Nanobody design against the sulfur transfer protein DsrC

A helix-borne phenylalanine is the landmark of this site on DsrC from Lauvirus lau218. Around it lie several lysines, a leucine-threonine-glycine loop and the C-terminal tail. The binder is a nanobody (VHH), and both chains are numbered sequentially, without an antibody numbering scheme.

Target sequence: MGLDRTGNGYLIDPTIWSEEVMHEMAKEDELKLTDSMVTQITKAREYFEENSSVPPIRTFAKYVGIDKGKLFKEWLTGPMKPITKYGGMPQPTGCV

Starting nanobody: EVQLVESGGGLVQAGGSLRLSCVASGITLELDANAWYRQPPGNERDWVATIEDGDTYEADSVKGRFTVSRDNAKNTLYLQMNSLEPEDTATYYCWDDSARIWGQGTLVTVSS

The predicted pose of the binder on its target:
């Protein structure tokens, strides 16, 4: 199943987002989302709905109560990019 | 074939410095997120530092002591480790996020 995604893997139409779409995006990228990752993505969407912006990593770590080192360990890269991508949010500028 | 090869590890006394290198082949690092992780003996692999989009990020335990950098002309990722402590003893691994690949690791042992 092919989802309409940008070259960087973000949803072209974010209104189609659902947990099913989220998992399909991750599957296309050969990434298995853990329950912790799903919770983080959900929290990031909540933050975005409340603030109209994607939080930077320091703010997000506090928001979810997870040390940034554990976030980098879990995601293996700057966590805010995959979190926003699989959460159907706009690509963050300069924040990982 | 895509490879990351770490080097520069060794035995060093506390307070000393080492510079680790990670040479990439088969991929170009310039546009990727690259990182250093370390696995202390008997422990899980933990995050050390990341370079992405010209920005660097460091674990709190190494902030101010370790510096990650990249030389795009040499396709090489570096970790400058200063003020080494025995707790820094670990196998250090290079990671490339675009290829989703690890190097084989280089052992750093910091003696007291």

All structures and outcomes here are computed, with binding judged by scoring predicted interfaces rather than by measurement.

In the starting model, the nanobody's W47, T50 and Y57 rest against that phenylalanine, target F72, and its Y37 hydrogen-bonds to the F72 backbone. Binder Y37, W95 and W102 gather around target L76, while binder D97 lies against target T77. Acidic binder residues pair with the target's lysines: E44 and D46 with K73, E52 and D53 with K81, and D60 with K68.

Each mutant is made from the template, meaning the best design so far, and compared with it. Edits always refer to the nanobody.

Mutant 1. E52->D, in CDR2, ranks worse. The glutamate lies along target K81 and forms a salt bridge with it, whereas the aspartate version cannot be placed reliably on the target. Aspartate keeps the charge but is one methylene shorter, so reach may matter here. The template keeps E52.

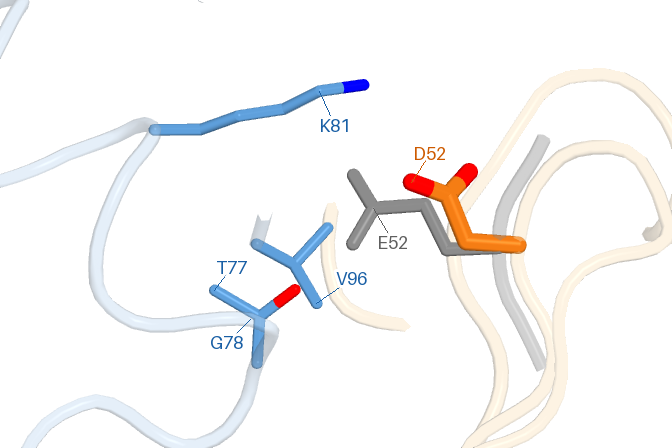
E52->D laid onto the template's pose near target T77, G78, K81 and V96, with the old side chain gray, the new one orange and target residues blue. Dashes in these pictures mark polar contacts in a single prediction; the text follows the consensus of the predictions, so the two can differ.

Mutant 2. With D53->G and D55->I, both in CDR2, predicted affinity increases. Glycine gives up the salt bridge from D53 to target K81, while isoleucine brushes target G94 where D55 had no stable partner. That bridge is evidently dispensable in this combination, but the small new contact hardly explains the gain, and neither edit can be credited alone. Both enter the template.

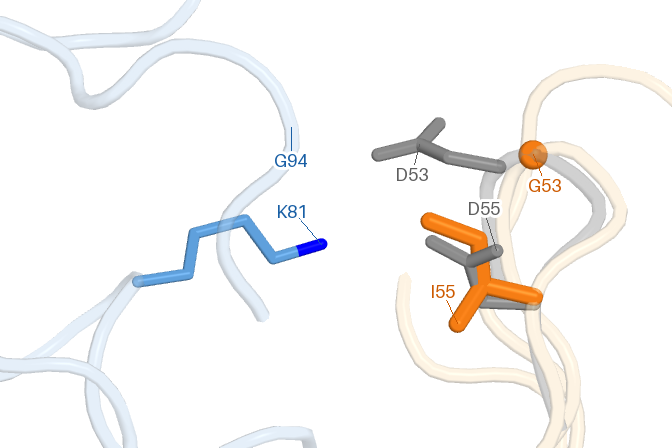
D53->G and D55->I with target K81 and G94.

Mutant 3. I55->E leaves the ranking about level. A glancing contact with target G94 gives way to an equally light one with target C95. Tolerance of both a hydrocarbon and a charge suggests that position 55 is largely exposed in this template. I55 stays.

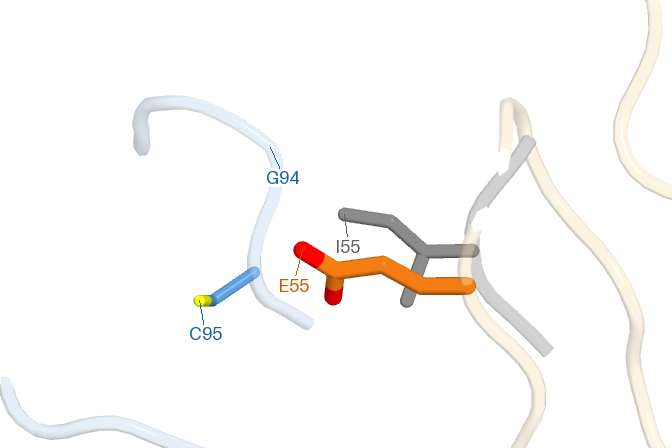
I55->E beside target G94 and C95.

Mutant 4. T50->I, in CDR2, is far inferior by the score. Threonine sits against target F72, but with isoleucine the model finds no dependable binding arrangement. A more hydrophobic residue might seem a natural partner for a phenyl ring, and the contacts do not explain why this one fares so poorly. The edit is dropped.

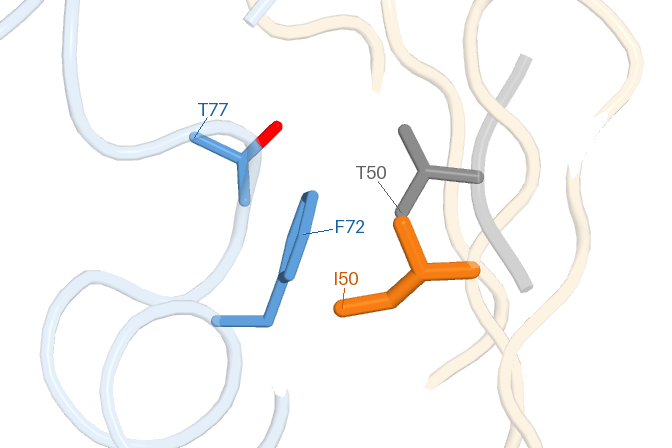
T50->I near target F72 and T77.

Mutant 5. A33->P in CDR1, together with T50->K, E52->Y and I55->F, makes the modelled interaction much weaker. In the template, A33 grazes target T77, T50 meets target F72, E52 contacts target K81 and V96, and I55 skims target G94. The mutant's placement is too uncertain to read new contacts. Removing an acid and adding a lysine plausibly suits this basic surface badly, though the edits cannot be separated. None is kept.

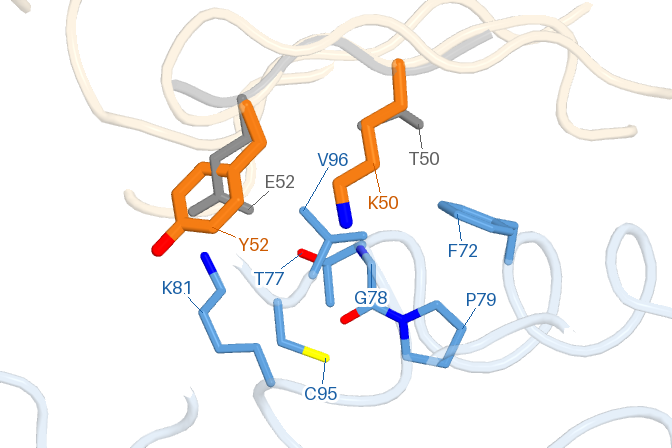
T50->K and E52->Y laid onto the template's pose, with target residues including F72, T77, K81 and V96.

Mutant 6. Y57->Q and E58->L, in CDR2, leave predicted affinity essentially unchanged. Tyrosine lies against target I57, F72 and V96; glutamine instead hydrogen-bonds to target K68 and touches target F72 and C95. L58 loses the backbone hydrogen bond that E58 makes to target K68, and binder D60 loses its salt bridge to the same lysine. Binder Y37 gains a hydrogen bond to the target's L76 backbone. Gains and losses seem to cancel, and the template stands.

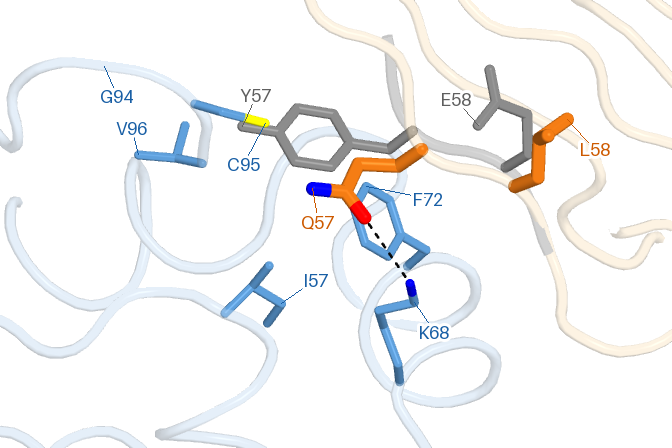
Y57->Q and E58->L among target I57, K68, F72, C95 and V96.

Mutant 7. T50->W ranks better. Threonine reaches only target F72, while tryptophan also covers target T77, G78 and V96. Its broad indole ring probably fills the space between helix, loop and tail, which the compact isoleucine of mutant 4 could not span. Binder Y57 loses touch with target F72, and binder R100 gains a hydrogen bond to the target's L76 backbone. W50 is carried forward.

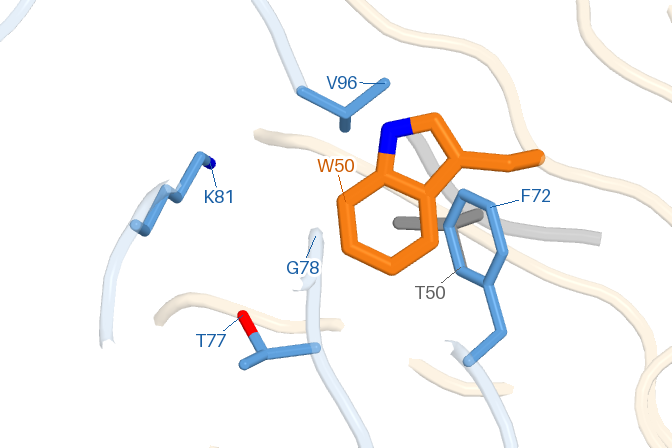
T50->W with target F72, T77, G78, K81 and V96.

Mutant 8. Under A33->I and E52->K, predicted affinity decreases sharply. In the template, A33 just reaches target K81 and E52 forms a salt bridge with it; the mutant has no trustworthy docked position. Putting a positive charge opposite that lysine is a likely cause, consistent with the earlier setbacks when E52 is replaced, but added bulk at position 33 may contribute. Both edits are discarded.

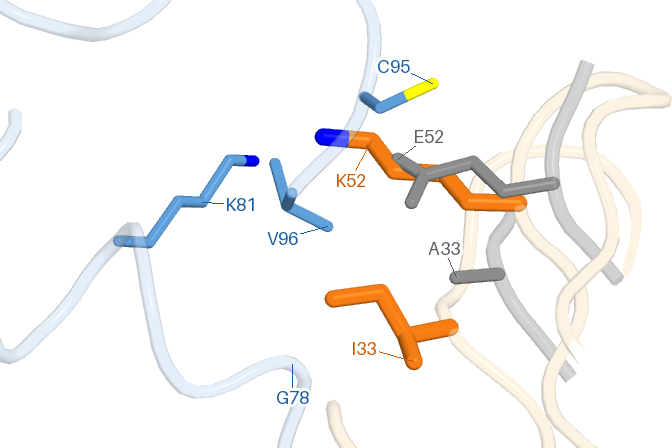
E52->K and A33->I near target G78, K81, C95 and V96.

Mutant 9. D97->R, in CDR3, weakens the modelled interaction. Aspartate rests on target T77 and hydrogen-bonds to it. Arginine still lies there, bonding to the backbone, but brings a positive charge close to target K81. Binder R100 also loses its hydrogen bond to target L76. New contacts from binder W50 and W95 to target L76, and from binder Y57 to target F72, apparently do not compensate. D97 stays.

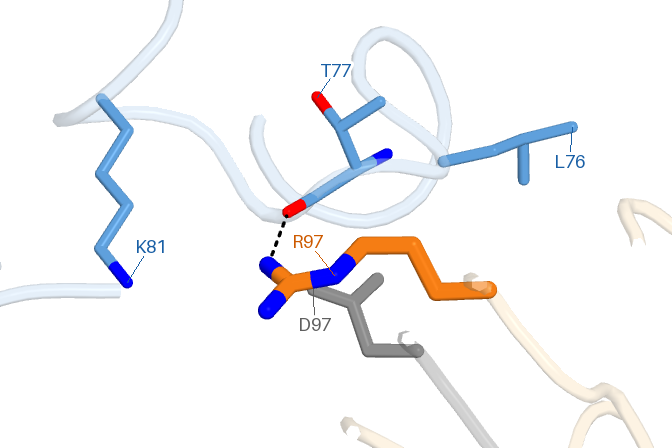
D97->R with target L76, T77 and K81.

Mutant 10. Y57->D is superior by the score. The tyrosine's packing against target I57 and V96 is exchanged for salt bridges to target R58 and K68. With the ring already out of contact with target F72, pairing with these basic side chains seems a better use of the position. D57 joins the template.

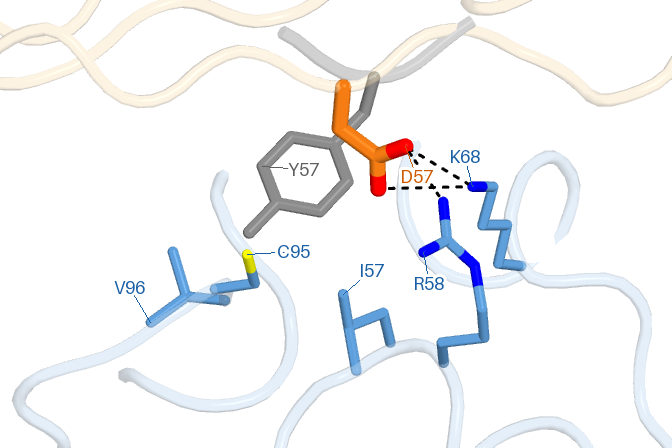
Y57->D among target I57, R58, K68, C95 and V96.

Mutant 11. W50->Y with E58->P ranks far worse. Tyrosine still covers target F72, T77 and G78 but no longer reaches target V96. Proline, which has no backbone NH, loses the hydrogen bond from position 58 to target K68. The hydrogen bond to the target's L76 backbone also passes from binder R100 to W95. Either edit could account for the decline, and neither is retained.

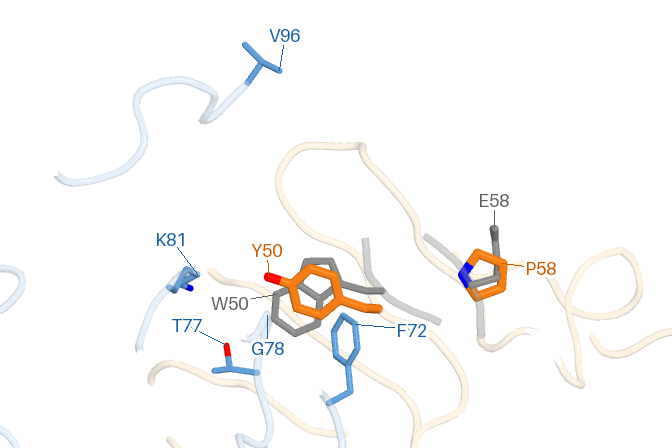
W50->Y and E58->P, with target F72, T77, G78, K81 and V96.

Mutant 12. Combining W50->A, I55->L and the CDR3 edits D97->N and R100->K greatly decreases predicted affinity. Alanine keeps only target F72 among the tryptophan's partners. N97 stays against target T77 without hydrogen-bonding to it, and K100 lets go of the target's L76 backbone. L55 settles against target G94 in place of a faint contact with target C95. The losses probably add up, though their shares are unknown. The template is unchanged.

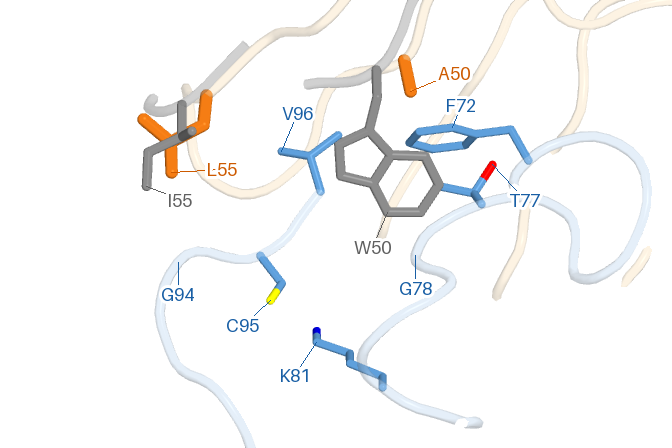
W50->A and I55->L, with target residues including F72, T77, G78, G94 and V96.

Mutant 13. D57->S is markedly inferior by the score. Serine hydrogen-bonds to target K68 but cannot replace the salt bridges to target R58 and K68, and binder E58 loses its backbone hydrogen bond to that lysine. Serine offers neither the charge of aspartate nor the packing of tyrosine or glutamine, which may explain the size of the drop. D57 remains.

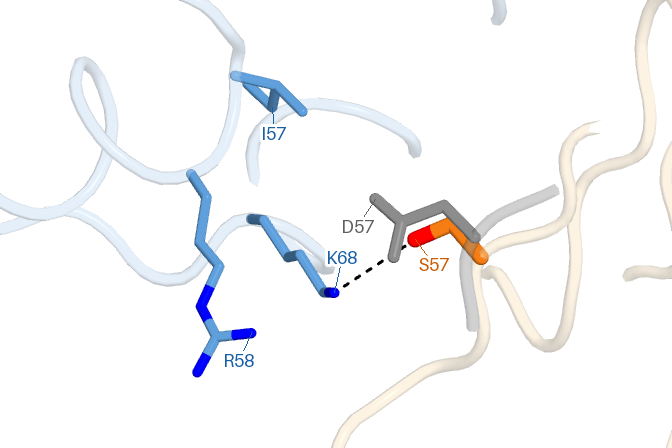
D57->S near target I57, R58 and K68.

Mutant 14. E30->R, in CDR1, makes no appreciable difference to the ranking. Neither side chain has a lasting contact with the target, so the charge reversal is presumably too remote to matter. The template keeps E30.

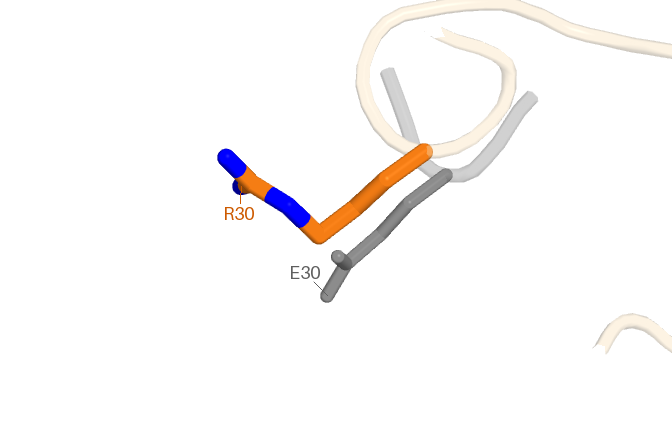
E30->R, with no target residue close enough to be drawn.

Mutant 15. With D32->N and N34->L in CDR1, E58->M in CDR2 and S98->T in CDR3, the modelled interaction gets stronger. Positions 32, 34 and 98 make no consistent target contact before or after, and M58 preserves the backbone hydrogen bond to target K68. The visible change is elsewhere, as binder I55 now nestles against target G94 and C95. The edits may shift the loops indirectly, but no single one can be credited. All are carried forward.

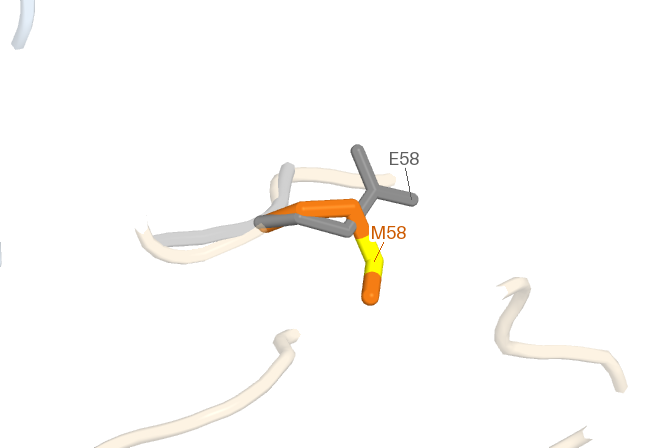
E58->M, with no target residue close enough to be drawn.

Mutant 16. D97->Q ranks much worse. Glutamine remains against target T77 but loses the hydrogen bond to it. Binder I55 slips off target C95, and W95 replaces R100 as the binder's hydrogen-bond partner for the target's L76 backbone. Since a neutral residue also does badly here, the repulsion seen with arginine is unlikely to be the whole story. The short acid may help hold CDR3 in position, and the template keeps it.

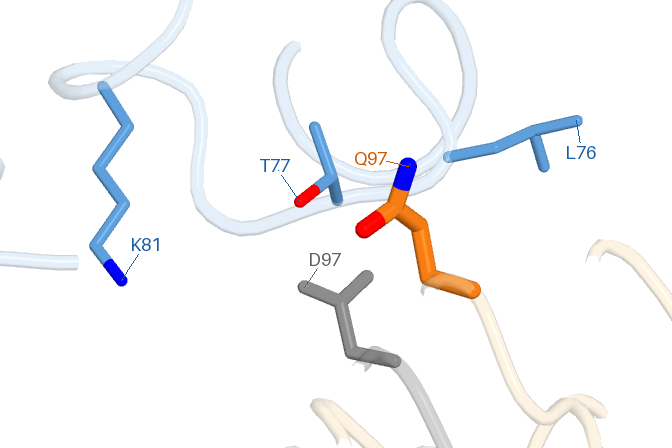
D97->Q with target L76, T77 and K81.

Mutant 17. W50->F plus I55->Q weakens the modelled interaction greatly. Phenylalanine retains target F72 and G78 but loses target T77 and V96, while glutamine gives up the packing on target G94 and C95. Binder W95 gains a hydrogen bond to the target's L76 backbone. Both edits loosen contact with the tail, a plausible cause that cannot be assigned to either alone. Neither is kept.

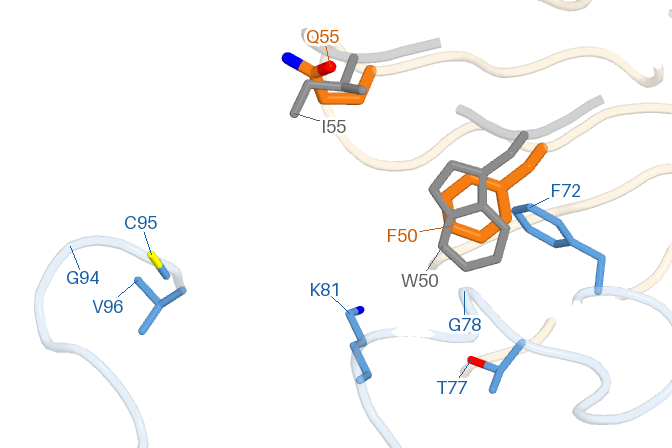
W50->F and I55->Q, with target residues including F72, T77, G78, G94, C95 and V96.

The best design overall is mutant 15, which ranks far better than the start and has a confidently predicted interface. It carries D32->N, N34->L, T50->W, D53->G, D55->I, Y57->D, E58->M and S98->T.

Final nanobody: EVQLVESGGGLVQAGGSLRLSCVASGITLELNALAWYRQPPGNERDWVAWIEGGITDMADSVKGRFTVSRDNAKNTLYLQMNSLEPEDTATYYCWDDTARIWGQGTLVTVSS

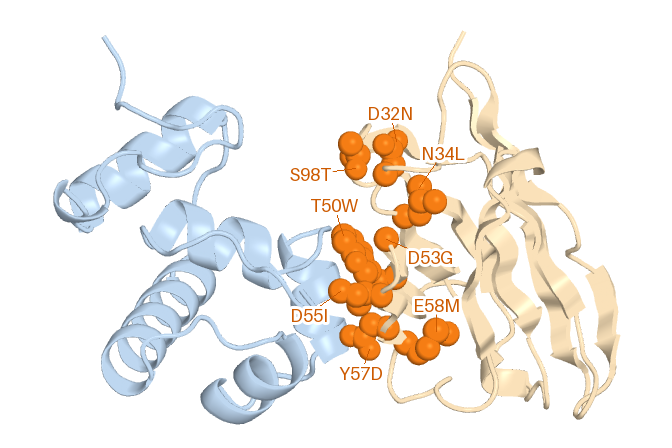
The final complex, with the target pale blue, the nanobody pale orange and the side chains that differ from the start shown as orange spheres.

Against this target, the predictions favor a large aromatic center bordered by well-placed acids. Binder position 50 does best as tryptophan, spanning target F72, T77, G78 and V96. Isoleucine ranks far worse than the original threonine there, and tyrosine, phenylalanine and alanine all appear in poorly ranked mutants, although always alongside other edits. Around that center, the models favor glutamate at binder position 52 for target K81, aspartate at 57 for target K68 and aspartate at 97 for target T77. Position 58 contributes a backbone hydrogen bond to target K68 as either glutamate or methionine. I55 adds packing on the target's tail, though glutamate does about as well in an earlier template.

The rest of the modelled interface comes from binder Y37, W47, W95 and W102 around target F72 and L76, E44 and D46 opposite target K73, and R100 at the target's L76 backbone. None of these is edited alone, so their individual worth is untested. The predictions argue against shortening E52, neutralizing D57 to serine or D97 to glutamine, shrinking the ring at position 50, or placing positive charge near target K81.